Q: A lone phenylalanine sits among the charged residues of a mostly helical site on a Brevibacillus DUF910 family protein. The target sequence is: MSDRNTFHLPEFLRRFQIMIYTGDPLGDWLMIEDEIRDLLTSKVIDKEEFSLAMKEIDKRKRMYADETQ

The starting antibody Fv is: VH: QVQLVQSGGGVVQPGRSLKLSCLASGYDITDYPTNWVKQRPGRGLEWIGRINPKIDFIHYNQDFKDRFTISRDKSKNTLYLQMNSLRPEDTAVYYCAREYNLYIADWGQGTLVTVSS VL: DIQMTQSPSTLSASVGDRVTITCKASENIADLLSWYQQKPGKAPKLLIYGASSLQTGVPSRFSGSGSGTDFTLTISSLQPDDFATYYCGQYSLLPETFGQGTKVEVK

Predicted starting complex, target first:
Amino acid sequence: MSDRNTFHLPEFLRRFQIMIYTGDPLGDWLMIEDEIRDLLTSKVIDKEEFSLAMKEIDKRKRMYADETQ
Amino acid sequence: QVQLVQSGGGVVQPGRSLKLSCLASGYDITDYPTNWVKQRPGRGLEWIGRINPKIDFIHYNQDFKDRFTISRDKSKNTLYLQMNSLRPEDTAVYYCAREYNLYIADWGQGTLVTVSS
Amino acid sequence: DIQMTQSPSTLSASVGDRVTITCKASENIADLLSWYQQKPGKAPKLLIYGASSLQTGVPSRFSGSGSGTDFTLTISSLQPDDFATYYCGQYSLLPETFGQGTKVEVK
Repeated sequence: MSDRNTFHLPEFLRRFQIMIYTGDPLGDWLMIEDEIRDLLTSKVIDKEEFSLAMKEIDKRKRMYADETQ
Repeated sequence: QVQLVQSGGGVVQPGRSLKLSCLASGYDITDYPTNWVKQRPGRGLEWIGRINPKIDFIHYNQDFKDRFTISRDKSKNTLYLQMNSLRPEDTAVYYCAREYNLYIADWGQGTLVTVSS
Repeated sequence: DIQMTQSPSTLSASVGDRVTITCKASENIADLLSWYQQKPGKAPKLLIYGASSLQTGVPSRFSGSGSGTDFTLTISSLQPDDFATYYCGQYSLLPETFGQGTKVEVK
């Protein structure tokens, strides 16, 4: 069940109770990335899940940069 | 455009200290982690550490943890590497670099530090 | 710490050649690998992130592949601007670690 098409970032964040909403989207993503790294370091998630989460975050950060132009 | 302009290097004697500076422009340093990387002449790259400047949290490579300190000044949009008790093996080019999504993306031009008696 | 082993250490090539550089991780890093190009006296430049994603502004002749422990950087047709040293780096676990580099030089 590690298929890229079945990974859903909002559900992943909810599962681990990562709820960060400060009104600063880039700062929020930075804090979320560090929380997810802590999950990997603690072996709560594996490297494949970590990669999938980071790719989804990267997409959203790049879309945000495009929209703010 | 993203730029990191480095300064503060030079020639120093063993046992002395240096503070390297990394001035960022084109972005707010609190939005992205900054990494420091060492490159000795003719050798590869060695990661020193990174700072998450939003929460002022730092990860260090254990090889550097005792002698090197990473810090930032948000009002000057500047990152620092404090290097203490310098040894000849610390002779290297030191880079600061902006991290994008965990990977190091944008590098400063590097600062040469030479430690010799 | 995760060790990164590049091969070859030095590669002699001519303009137009297909160049392949390999990078091997001491443990599974998924696709959390980047490739950098460095010219003498210059800072490294990001080419590839996520093992295969091309950084903005990097020519399409560069490509990356691999997952797990074995990775490859390919230059499909070497250009004069591509003579440089190349490094892989892993960012799955801290400390981040890099290969020792591959120098691509004129034949």

How should I read its variants?

A: All structures and outcomes come from prediction, not measurement, so real binding may differ. Each variant is built on the best design so far, the reference. HC and LC mark the antibody's heavy and light chains, each numbered sequentially; unmarked residues are the target's.

Q: Does D to T at HC position 28, with A to V at LC position 30, sacrifice binding strength?

A: Yes, predicted strength falls sharply. HC D28 has no steady contact, while LC A30 rests against K47. The variant cannot be placed reliably, leaving the cause unclear.

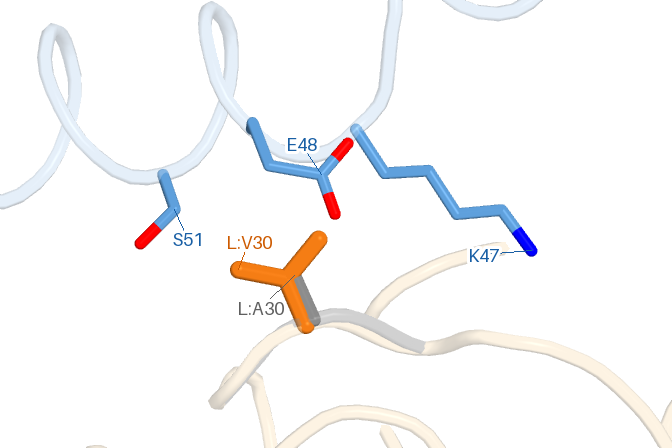
A to V at LC position 30 is overlaid near K47 and E48, with the old side chain gray, the new orange and target residues blue. Each close-up shows one of several predicted models, with close polar atoms joined by dashes; the text goes by what most predictions agree on, which may be fewer bonds.

Q: Where does L to N at HC position 102, with A to V at LC position 30, land?

A: Far below the reference in predicted binding, with no dependable pose. HC L102 covers F50 and M54, and this design may be unable to spare that hydrophobic contact, though neither mutation is isolated.

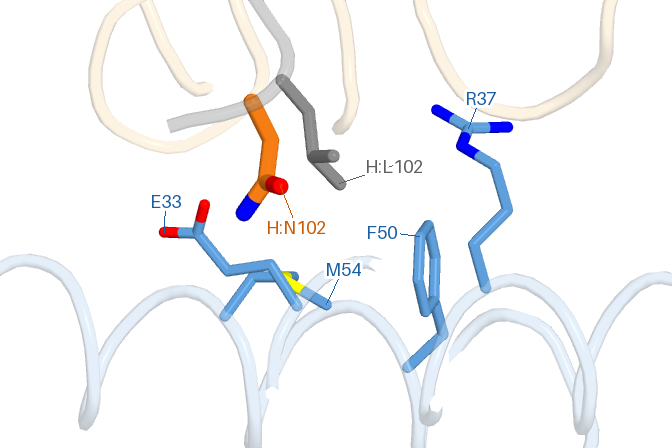
L to N at HC position 102 is overlaid near F50 and M54.

Q: Does P to A at HC position 33, with L to N at HC position 102, retain, exceed or fall short of the reference's binding?

A: It is predicted to fall far short, its placement uncertain. Shrinking HC P33 beside L30 while making HC L102 polar may weaken both hydrophobic patches.

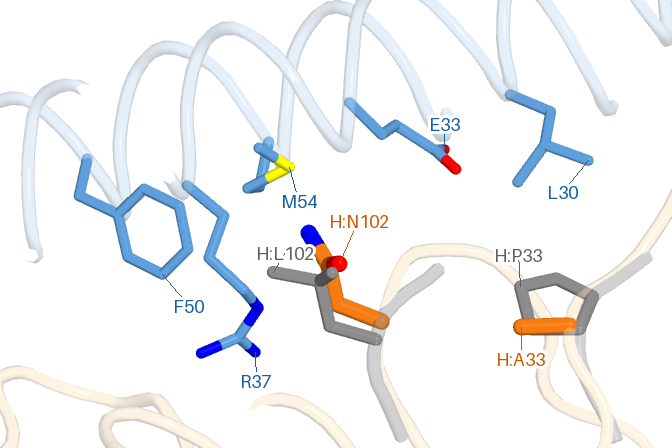
P to A at HC position 33 and L to N at HC position 102 are overlaid near L30, F50 and M54.

Q: Would you expect N to D at HC position 101, with S to A at LC position 92, to destabilise the complex?

A: Yes, severely, and no credible arrangement is predicted. HC N101 hydrogen-bonds to E33 and lies against D58, acids that could repel aspartate. Changing LC S92, beside K47, may contribute.

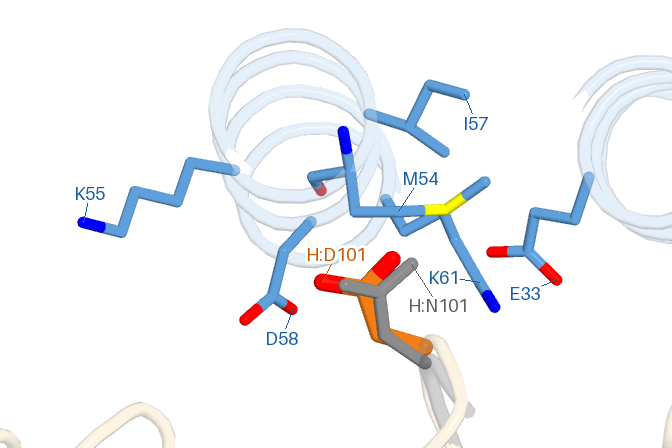
N to D at HC position 101 is overlaid near E33 and D58.

Q: Can P to I at HC position 33, with I to E at HC position 55, out-bind the reference?

A: No, the prediction is a tie, so neither is kept. The replacements still touch L30 and M31 respectively. HC N52 trades packing on L30 for a hydrogen bond to its backbone, while bonds to K61 and E33 disappear.

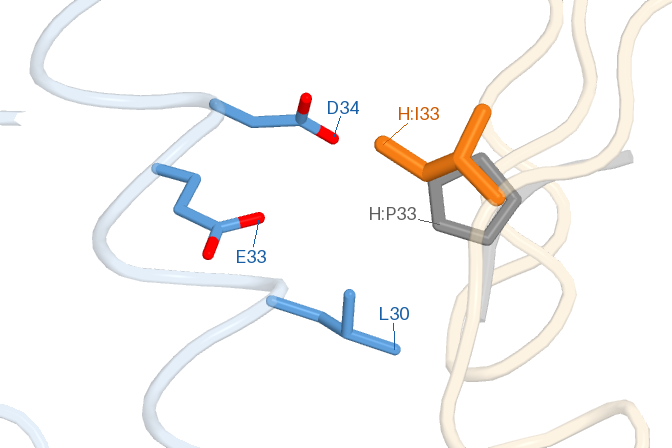
P to I at HC position 33 appears with L30, E33 and D34.

Q: Does N to D at HC position 101, with A to K at LC position 30, cost binding strength?

A: Yes, the predicted cost is large, and the pose is unresolved. Both may bring like charges together: aspartate near E33 and D58, lysine near K47.

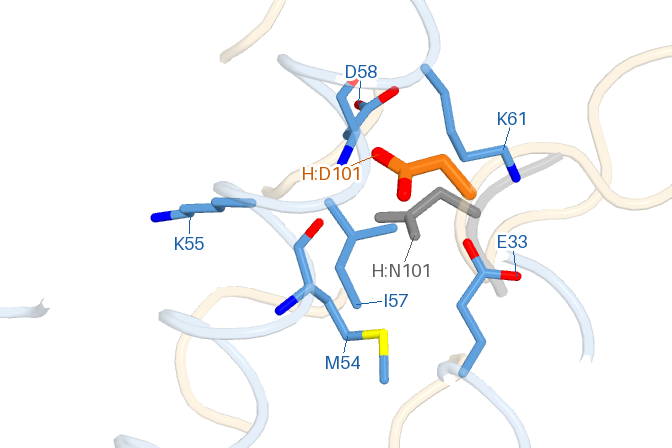
N to D at HC position 101 is overlaid near E33, M54 and D58.

Q: Where does Y to R at HC position 103, with L to R at LC position 32, land?

A: Far lower in modelled binding, without a trustworthy structure. HC Y103 hydrogen-bonds to R62, which could repel arginine, and LC L32 lies against F50 and S51, where charge may fit poorly.

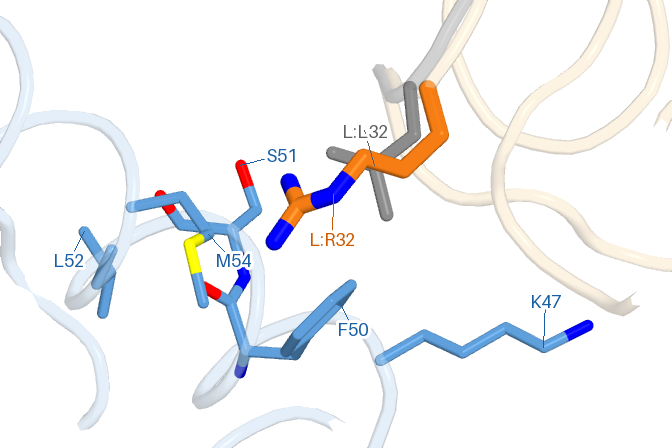
L to R at LC position 32 is overlaid near F50 and S51.

Q: Does Y to T at HC position 100, with L to I at LC position 94, match, exceed or trail the reference?

A: It roughly matches its predicted binding and is not adopted. HC T100 loses packing against R62 but keeps the backbone bond to K61, suggesting the ring is dispensable. LC I94 still meets R37.

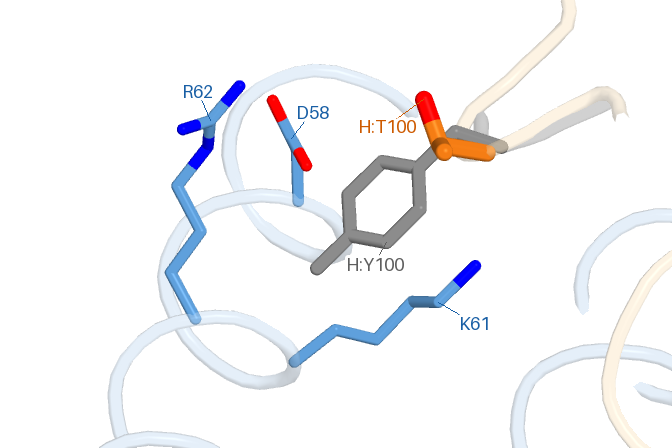
Y to T at HC position 100 appears with K61 and R62.

Q: Would I to E at LC position 29, with S to Y at LC position 92, destabilise the complex?

A: No, expected stability is similar, and the reference stays. LC I29 only grazes K47, and glutamate finds no steady partner. LC Y92 adds packing against L40 and F50 and a backbone bond to R37, but losses, including LC E27's salt bridge to K47, may offset this.

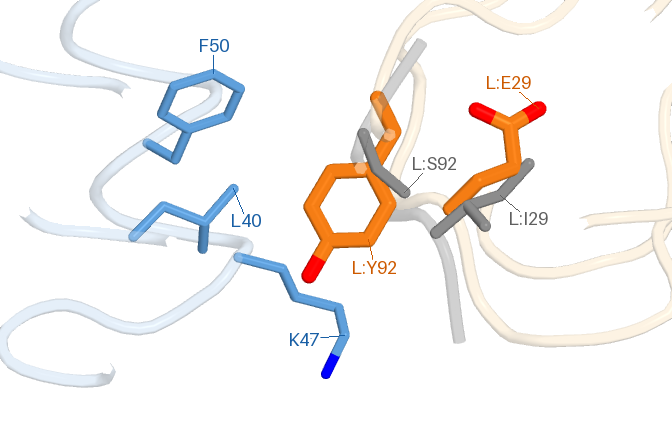
S to Y at LC position 92 and I to E at LC position 29 appear with L40, K47 and F50.

Q: Can N to R at HC position 101, with I to E at LC position 29, out-bind the reference?

A: No, it is predicted to fall short, in a different pose. HC R101 leaves the E33, M54 and D58 pocket for like-charged K43, perhaps because it is too long. LC E29 pairs with R37 but also approaches acidic E33.

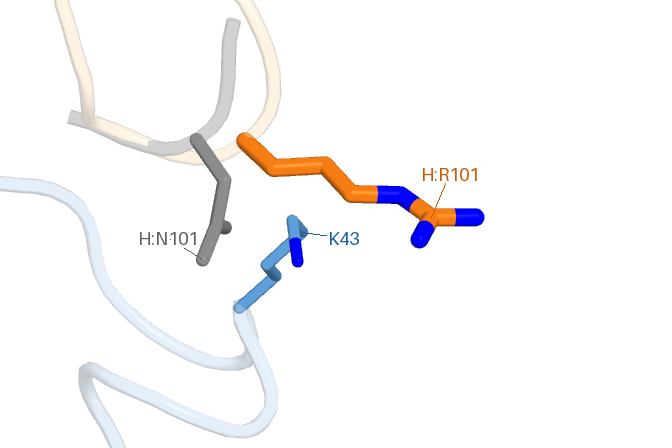
N to R at HC position 101 appears near K43, with the earlier binder overlaid on the variant's pose.

Q: Does N to K at LC position 28, with A to G at LC position 30, sacrifice strength?

A: Yes, computed binding is far weaker, with no convincing placement. LC N28 bonds to E48 and, through backbone, to K47. Lysine might repel K47, while glycine removes the methyl resting there and may loosen the loop.

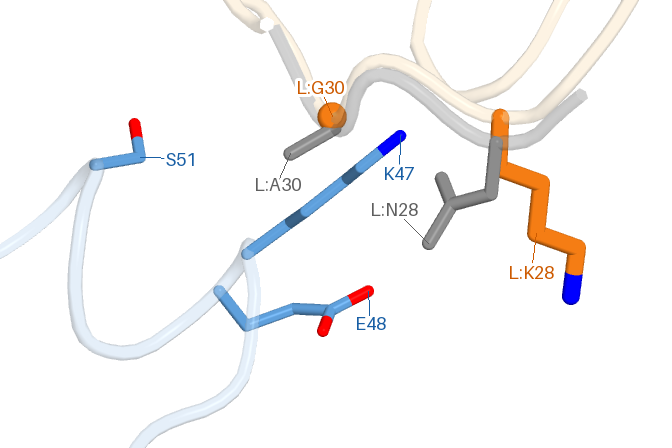
N to K at LC position 28 and A to G at LC position 30 appear with K47 and E48.

Q: Where does Y to Q at HC position 100, with L to E at LC position 93, land?

A: Far above the reference in predicted binding, so it takes over. HC Q100 keeps the K61 and R62 contacts and adds a hydrogen bond to D58. LC E93 gives up leucine's L40 contact but forms a salt bridge with K47. HC Y103 also engages D58, and HC Y32 meets L26. Better polar pairing probably helps, though the credit cannot be divided.

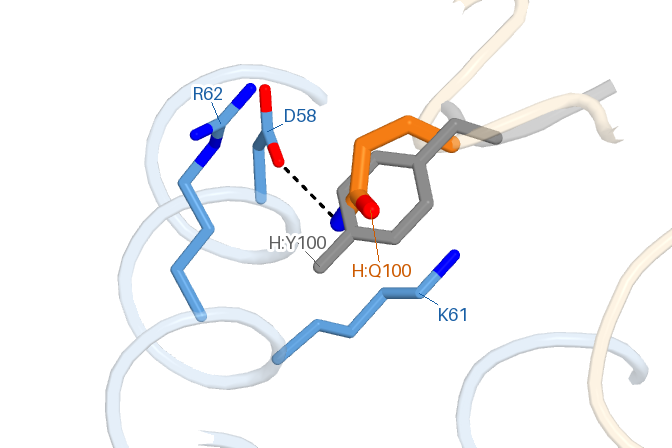
Y to Q at HC position 100 appears with D58, K61 and R62.

Q: On this reference, does L to N at HC position 102, with A to V at LC position 30, retain, exceed or fall short of its binding?

A: It exceeds it in prediction and becomes the reference. HC N102 loses M54, keeps F50 and hydrogen-bonds to R37. LC V30 preserves packing against K47 and E48, although LC N28 loses its E48 bond. This pair does badly on the starting design, so the intervening mutations may anchor the pose enough to make the exchange worthwhile.

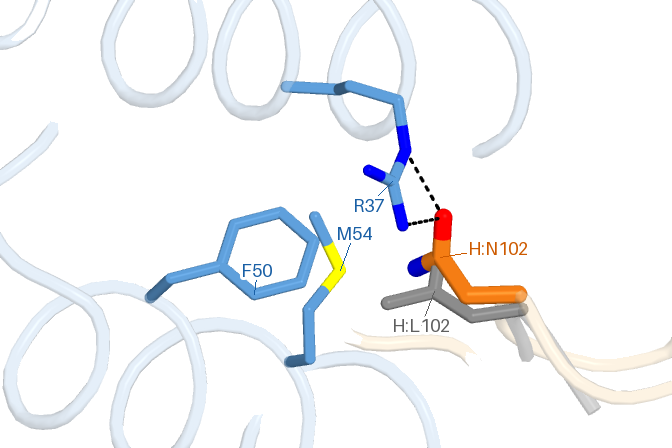
L to N at HC position 102 appears with R37, F50 and M54.

Q: Would you expect D to F at HC position 31, with Y to A at HC position 103, to destabilise the complex?

A: Yes, strong destabilisation is expected. HC F31 still touches L26 but loses the bond to G27's backbone. HC A103 abandons D58 and R62, and HC Q100 also releases D58. These losses probably outweigh any relief of repulsion from D24.

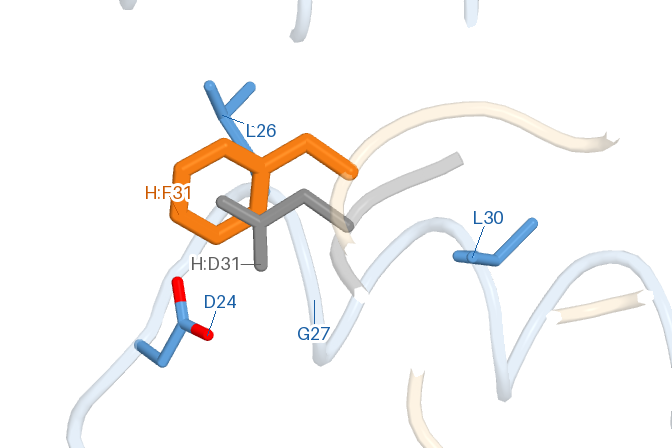
D to F at HC position 31 appears with D24, L26 and G27.

Q: Can V to K at LC position 30, with Y to I at LC position 91, out-bind the reference?

A: No, predicted binding falls far short, and no pose is secure. Lysine may be repelled by K47, where valine packs, and branched isoleucine could disturb the backbone bond between LC Y91 and R37.

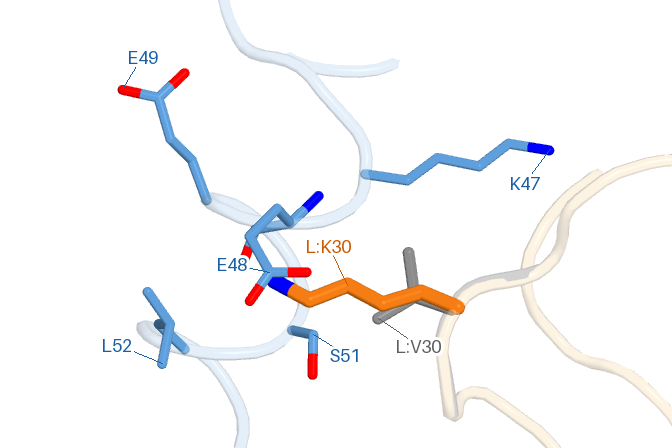
V to K at LC position 30 is overlaid near K47 and E48.

Q: Does T to R at HC position 30, with S to D at LC position 92, sacrifice strength?

A: Yes, heavily in prediction, leaving the geometry uncertain. HC T30 only brushes G27 and L30, whereas LC S92 bonds to R37 and K47. Aspartate might suit K47 yet repel neighbouring LC E93; the contacts do not settle the cause.

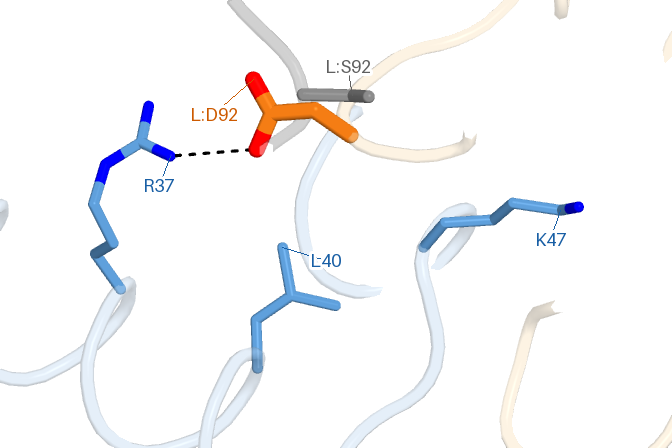
S to D at LC position 92 appears with R37, L40 and K47.

Q: Where does N to W at HC position 101, with L to R at LC position 32, land?

A: Far below the reference in predicted binding, with no reliable fit. Tryptophan may crowd the pocket where HC N101 bonds to E33 and M54's backbone, while arginine brings charge beside F50.

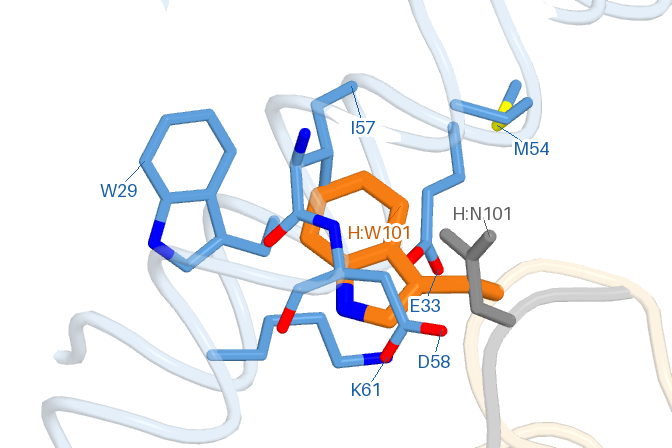
N to W at HC position 101 is overlaid near E33, M54 and D58.

Q: Which design comes out best overall?

A: The one carrying HC Q100, HC N102, LC V30 and LC E93, with a confidently modelled interface and far better predicted binding than the start: VH: QVQLVQSGGGVVQPGRSLKLSCLASGYDITDYPTNWVKQRPGRGLEWIGRINPKIDFIHYNQDFKDRFTISRDKSKNTLYLQMNSLRPEDTAVYYCAREQNNYIADWGQGTLVTVSS VL: DIQMTQSPSTLSASVGDRVTITCKASENIVDLLSWYQQKPGKAPKLLIYGASSLQTGVPSRFSGSGSGTDFTLTISSLQPDDFATYYCGQYSELPETFGQGTKVEVK

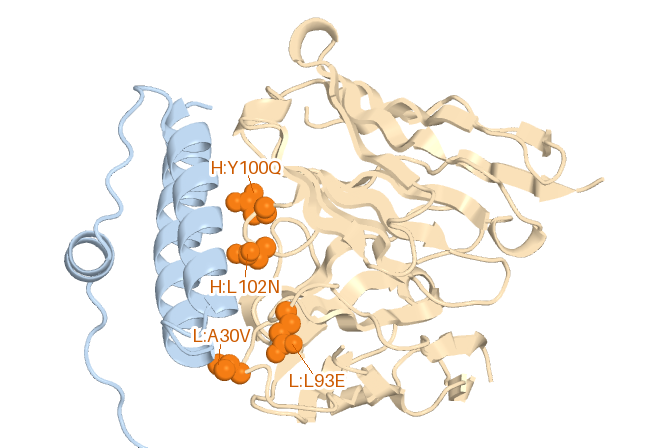
The final complex shows the target pale blue, the binder pale orange and the changed side chains as orange spheres.

Q: What does this target want from a binder?

A: The predictions favor a polar HC loop: HC Q100 and HC Y103 bonding to D58, compact, neutral HC N101 to E33, and HC N102 to R37. That last residue, paired with LC V30, appears helpful only with HC Q100 and LC E93 present.

They also favor complementary charges, with LC E27 and LC E93 at K47, LC D31 at K55, HC R50 at D34 and HC K54 at D24, alongside nonpolar packing from LC L32 on F50 and HC P33 on L30.

They disfavor acidic or bulky residues at HC position 101, positive charge at LC positions 30 and 32, and losing HC Y103. Because the mutations come in pairs, each individual preference remains an inference.